The target is a bacterial thymidylate kinase.

Target sequence: MPFIVFEGIDGCGKSTQIERLSGELRSLGISFILTREPGGTPLAEEIRRLLLKTQGEPPVPKTELLLYEAGRAQHVDTVINPALKDKKWVISDRFDSSTIAFQAAGRKLKPRDILNLNKYATSGLVPDLTILLDITTEESSRRMGKRANSTGVARDRFEVEKRDFYERVRKSYLQQAKKNSKRWLVIDGTLDVKKVSGLILAAFKRKKWLR

Starting minibinder: MSSAEAAKIPFDFVALIERALAGETEGVKEEAERLGKALAENPYLMGSLAMRHSGDEDDPEKNPFEILKRAMS

The predicted pose of the binder on its target:
Amino acid sequence: MPFIVFEGIDGCGKSTQIERLSGELRSLGISFILTREPGGTPLAEEIRRLLLKTQGEPPVPKTELLLYEAGRAQHVDTVINPALKDKKWVISDRFDSSTIAFQAAGRKLKPRDILNLNKYATSGLVPDLTILLDITTEESSRRMGKRANSTGVARDRFEVEKRDFYERVRKSYLQQAKKNSKRWLVIDGTLDVKKVSGLILAAFKRKKWLR
Amino acid sequence: MSSAEAAKIPFDFVALIERALAGETEGVKEEAERLGKALAENPYLMGSLAMRHSGDEDDPEKNPFEILKRAMS
């Protein structure tokens, strides 16, 4: 049964498409689970909560990466692989490709180390299809409902740096998709919601996962 | 403030986000501005916040960056 991952920057429409896909699979009587990263197990959720509390001793970048990878190892071994063995579809909101994209945008850690840790944490599990809902940072801002006025210097700089950060995240996703086009589906996320869903289902039919 | 110094500043993302969502105003703007500055100076910290709050990023009402932006206003 396929392991499917949704990726994209803020506002790309992942939650809408996951909800629509879940409805389609349910109507077809297909057994599936929904999951997410970071998190996805009680232990992985505790690791995520630990990272949210940085009072006292904030984690250095390497520590944070190792903690996310520890949560991923637990998630793969106790949730994802067992569900696949039980002949269920697995649909994940983000996976190891997010770590590659966000760490590339953060520019603190070596890409090779991230790739090696991902391979170890996943025990070599690779998604059967990664669906990138691709939008520009400009479209992301429009969907979040940009404010007409900005009067704070700190706020203005924050918005510029956030845009630049997400431009780097988007670039990493597109580079990953180009390197592995057989396992990635890039969809223009500005398309109508029903059109996006139709492209996803058409890809599943081409893979022979649906009739 | 350097990226290394910004990364050392302790803050409680959860508490700030919860206070902002609850409509609290006392001290929230000042703390949101401090966090916004730290995020702007440290791209790694920007990614940390994004990943720690994943799952709500498509909803402007629940997106942590949008909550901070409103709190700084």

All structures and outcomes here were computed by a predictive model rather than measured, and real binding may differ.

The first step made two substitutions in the binder's fourth helix, R70W and M72F. R70 had only grazed target R147, while M72 rested against target R155 and F158. The variant was predicted to engage the target far less strongly than its parent, the starting design. No reliable pose emerged. The rigid aromatic rings may have been hard to accommodate, though neither can be blamed individually.

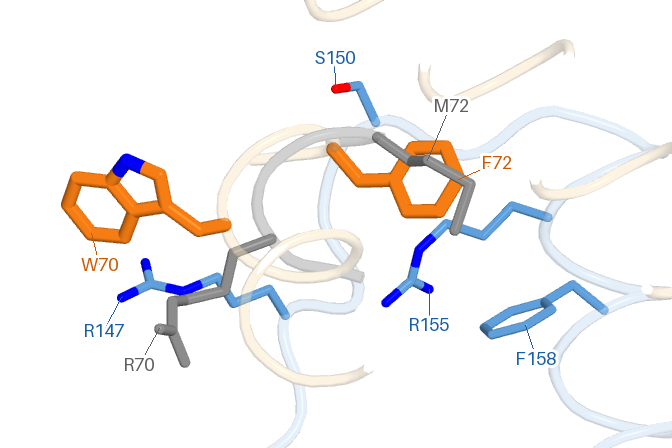
R70W and M72F near target R147, R155 and F158, with old side chains in gray, new ones in orange and target residues in blue. These views use one predicted model apiece and draw its polar contacts as dashes; the text counts only contacts that most of the models share.

Next came M46R, in the third helix, where the methionine lay against target F158, E161, K162 and F165. This substitution greatly weakened the predicted interaction, and the model could not place the binder with confidence. A long, charged side chain probably suits a site lined by phenylalanines poorly, even with a glutamate nearby.

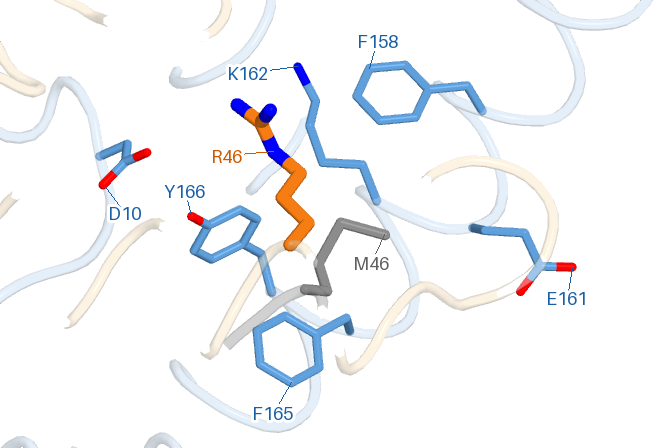
M46R with target F158, E161, K162 and F165.

The third step paired M51L with S54E. Binder M51 packed against target P38, Y68, S98 and F102, and loop residue S54 hydrogen-bonded to the backbone of target E37. Predicted affinity came out about even, so the parent stayed. The leucine kept most of the methionine's neighbors, exchanging S98 for R94. The glutamate formed a salt bridge with target R48 but also sat near the negative charge of target E45, which may have offset the benefit.

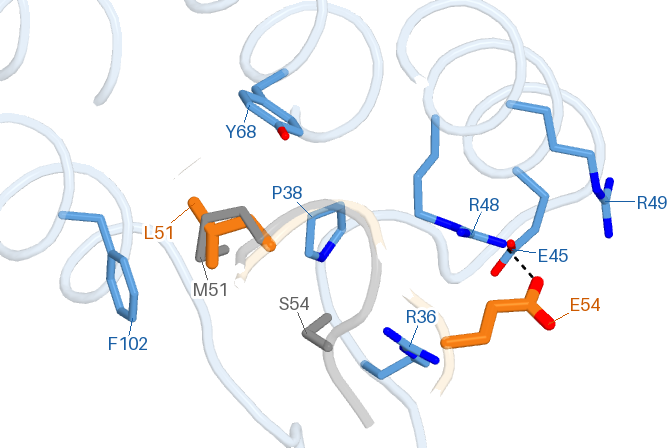
M51L and S54E among target P38, E45, R48, Y68 and F102.

F65I and E66N followed, side by side in the fourth helix. F65 had nestled against target F158, K162 and Y166, and E66 against target M144. Together the substitutions sharply weakened modelled binding and left no dependable pose. Losing a ring from an aromatic cluster is a plausible cause, but the asparagine could also have contributed.

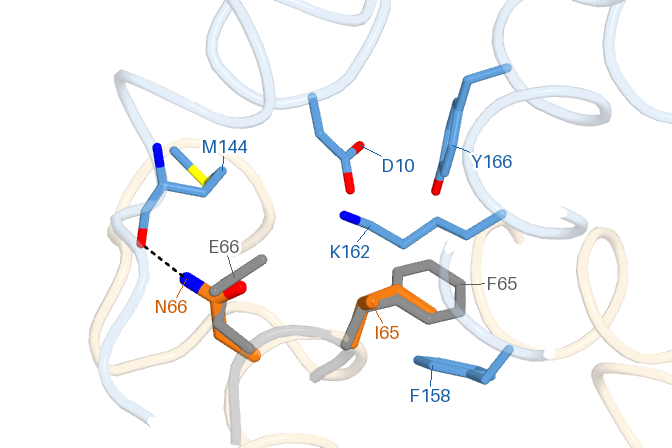
F65I and E66N beside target M144, F158, K162 and Y166.

The fifth step combined F11L in the first helix with N63Y in a loop. The backbone of binder F11 hydrogen-bonded to target T54, while N63 hydrogen-bonded to target D10 and touched M144. The result was a loss of predicted affinity. The leucine settled against target T54 and P58, and the tyrosine kept M144 but bonded to K162 instead of D10. The pose shifted, costing the hydrogen bonds from binder Y44 to target E64 and from the binder's R52 backbone to target R48. The new contacts apparently did not make up for that rearrangement.

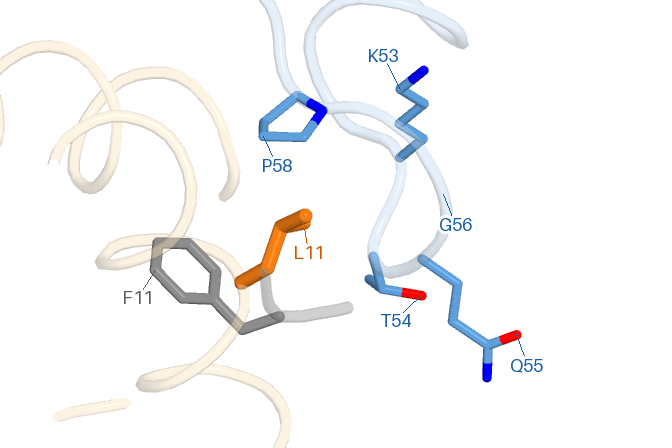
F11L next to target K53, T54, Q55 and P58.

Then came A50S and D58N. A50, in the binder's third helix, touched target F102. Loop residue D58 hydrogen-bonded to the target backbone from G11 through S15, and to the S15 side chain. The pair was expected to weaken the complex severely, and no convincing pose was found. A glycine-rich loop like this one cradles negative charge with its backbone NH groups, so a neutral amide was probably a poor stand-in for aspartate. A polar serine against F102 may have added to the cost.

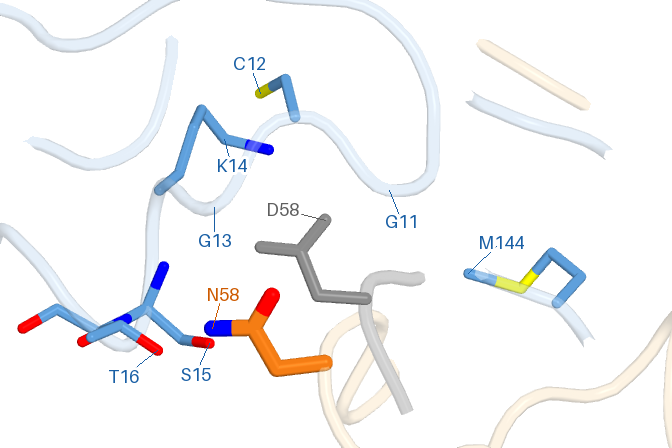
D58N by target G11 through T16, with the variant overlaid on the parent's pose.

The seventh step tried D58Q at that same loop contact, along with L39A in the second helix, where the leucine leaned on target F158. This variant was predicted to hold the target far more weakly than the parent, again without a trustworthy pose. Both amides at position 58 thus came with large losses, consistent with a need for the charge. Neither was tested alone, however, and here the alanine also removed hydrophobic bulk.

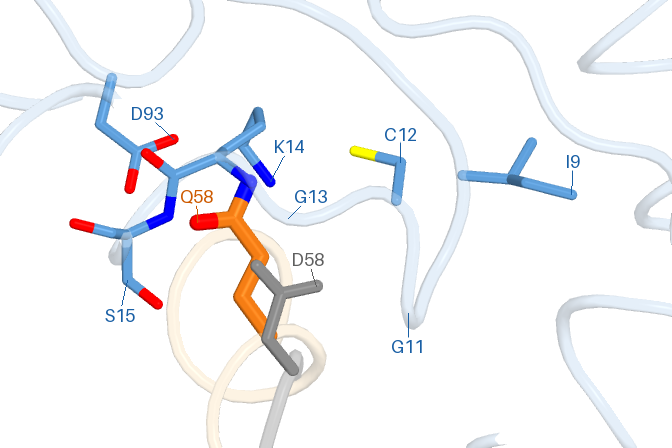
D58Q by target G11 through S15 and D93, with the variant superposed on the parent's pose.

M51F and K69R came next. The binder's methionine occupied the site around target P38, Y68, S98 and F102, and K69, in the fourth helix, lay along target R155 and E159. The predicted interaction was essentially unchanged, and the parent was retained. The phenylalanine kept its place but lost F102, while the arginine added a salt bridge to E159. Position 51 seemed tolerant of different large hydrophobic residues, although opposing effects could have cancelled.

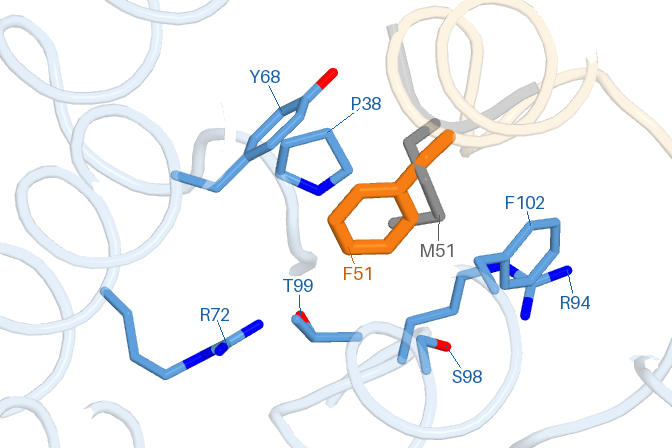
M51F among target P38, Y68, S98 and F102.

The ninth step was A40H alone, at a second-helix alanine tucked against target R157 and E161. Its predicted affinity came out behind the parent's. The histidine still touched R157 and made a hydrogen bond to E161, but binder M51 lost contact with target S98. The larger side chain may have disturbed the binder's seating by more than a hydrogen bond could repay.

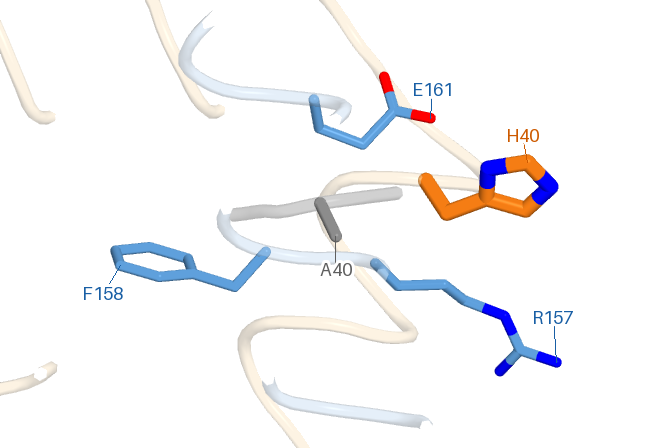
A40H with target R157, F158 and E161.

K8Q and K69L then replaced two of the binder's lysines. K8, in the first helix, scarcely reached target P58, and K69 ran alongside target R155 and E159. The pair strengthened predicted binding and became the new parent. The glutamine packed against P58, and the leucine added target F158 to the lysine's contacts, although binder S54 lost its bond to the target's E37 backbone. Better nonpolar packing may have helped, as may removing a positive charge beside R155. The credit could belong to either substitution.

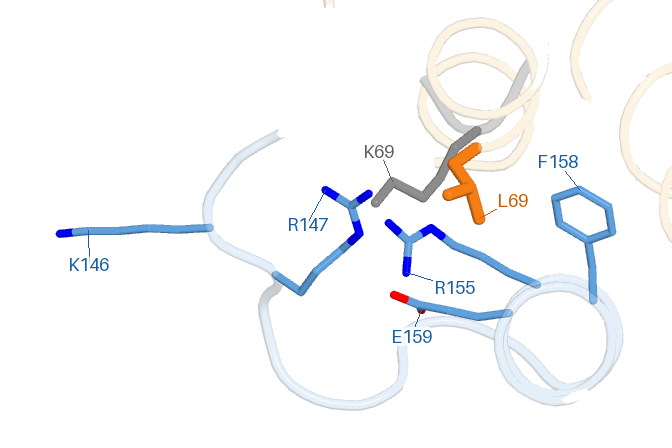
K69L beside target R155, F158 and E159.

The eleventh step, L69A, trimmed the leucine that now touched target R155, F158 and E159. Predicted affinity was about the same, and the leucine version remained the parent. The alanine still reached F158, and its backbone hydrogen-bonded to R155. Binder Q8 also lost its contact with target P58. Neither that contact nor the leucine's bulk therefore seemed essential to the preceding gain.

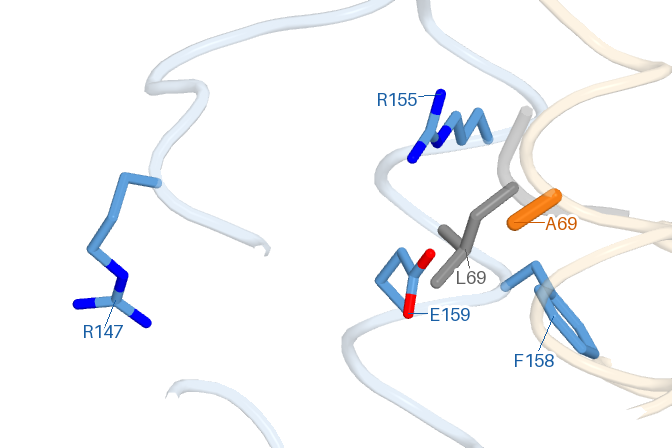
L69A near target R155, F158 and E159.

F11Q and M46I were tried together next. In this parent, binder F11 lay across target K53, T54, P58 and P59, and M46 still sat among target F158, E161, K162 and F165. The pair was expected to strengthen the complex greatly, and it was carried forward. The glutamine packed against target T54, Q55 and P58 and hydrogen-bonded to the backbone of Q55 and G56, which a phenylalanine side chain cannot do. The isoleucine kept the methionine's neighbors and, unlike the earlier arginine, kept the position nonpolar. Either may have driven the gain, which came despite binder Y44 losing its hydrogen bond to target E64.

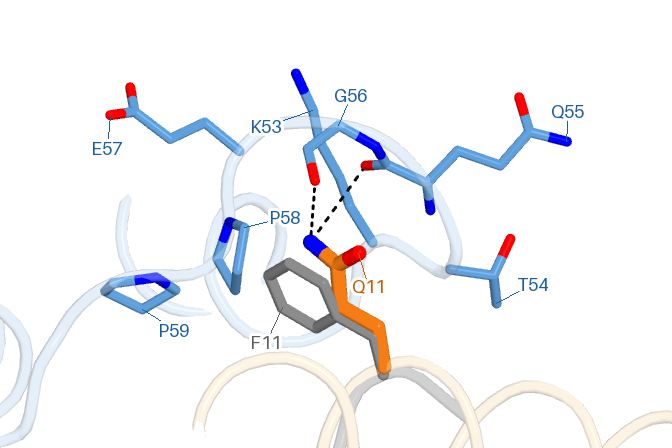
F11Q along the target loop from K53 to P59.

The thirteenth step was P10A, at a first-helix proline that by then had no consistent contact with the target. The variant was predicted to engage the target more strongly, and it became the parent. The alanine made no lasting contact either, but binder S3 and A7 now reached target V60, and binder E18 reached target T54, while a little packing was lost elsewhere. Proline interrupts a helix's backbone hydrogen bonding, so alanine may have helped indirectly by letting the helix settle against the target.

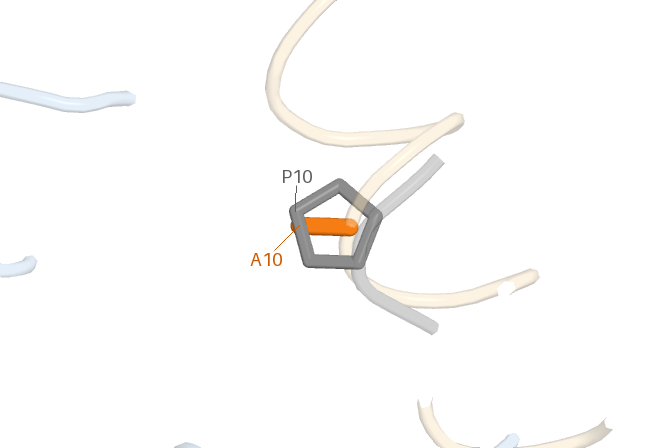
P10A in the binder, with no target residue close enough to be drawn.

A7Q and L39K followed. Binder A7 fitted against target P58 and V60, and L39 against target F158. These substitutions greatly weakened the predicted interaction, leaving no credible pose. The glutamine may have crowded a close fit, and the lysine brought charge to a nonpolar contact. As with L39A, losing the leucine accompanied a large drop, but a second substitution kept the cause uncertain.

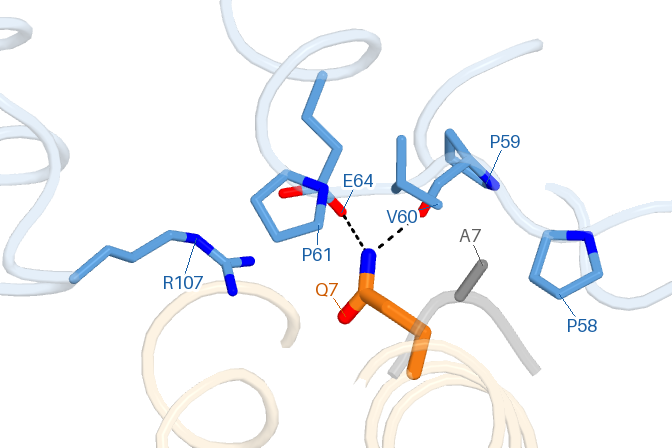
A7Q near target P58, P59, V60 and P61.

The fifteenth step combined I46N and F65Y. Binder I46 touched target F158, E161 and F165, and F65 touched target F158, K162 and Y166. Predicted affinity came out far behind the parent's. The tyrosine preserved the phenylalanine's contacts, but the asparagine held on to F165 alone, and a new salt bridge from binder E66 to target K162 did not compensate. Lost hydrophobic packing at position 46 would fit the M46R result, though a cost from the tyrosine's hydroxyl cannot be excluded.

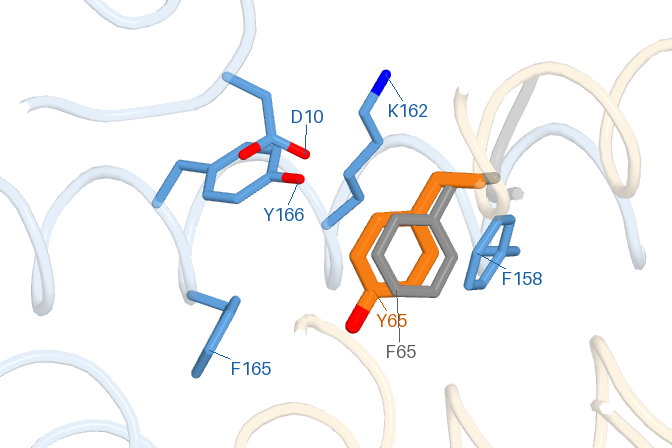
F65Y among target F158, K162, F165 and Y166.

The best design overall came from the P10A step and carried K8Q, P10A, F11Q, M46I and K69L. It was predicted to bind far better than the starting design, with a confidently modelled interface.

Final sequence: MSSAEAAQIAQDFVALIERALAGETEGVKEEAERLGKALAENPYLIGSLAMRHSGDEDDPEKNPFEILLRAMS

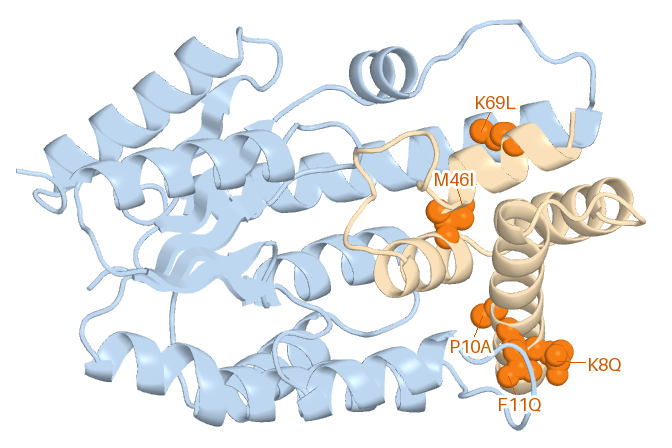
The final complex, with the target in pale blue, the binder in pale orange and the side chains changed from the start as orange spheres.

For this target, the predictions favored nonpolar cover over F158 and its aromatic neighbors, supplied by binder L39, I46, F65 and M72. The clearest case was position 46, where methionine or isoleucine served and arginine alone caused a large loss. Position 51 accepted several large hydrophobic residues, and position 69 did about as well with alanine as with leucine.

Among polar contacts, the predictions favored keeping binder D58 in the target's G11–S15 loop and N63 beside target D10, although both were only changed in pairs. Binder E41, R52 and E57 kept salt bridges to target R157, E64 and K14/R94 respectively, but were never varied. In the first helix, the preferred combination was a small residue at 7, alanine rather than proline at 10, and a glutamine at 11 that could bond to the target's backbone.

The changes to avoid, by these predictions, were charged or polar groups facing the aromatic patch, neutral replacements for binder D58, and added bulk at the snug binder positions 40 and possibly 7. An extra hydrogen bond or salt bridge was not by itself enough to improve a design.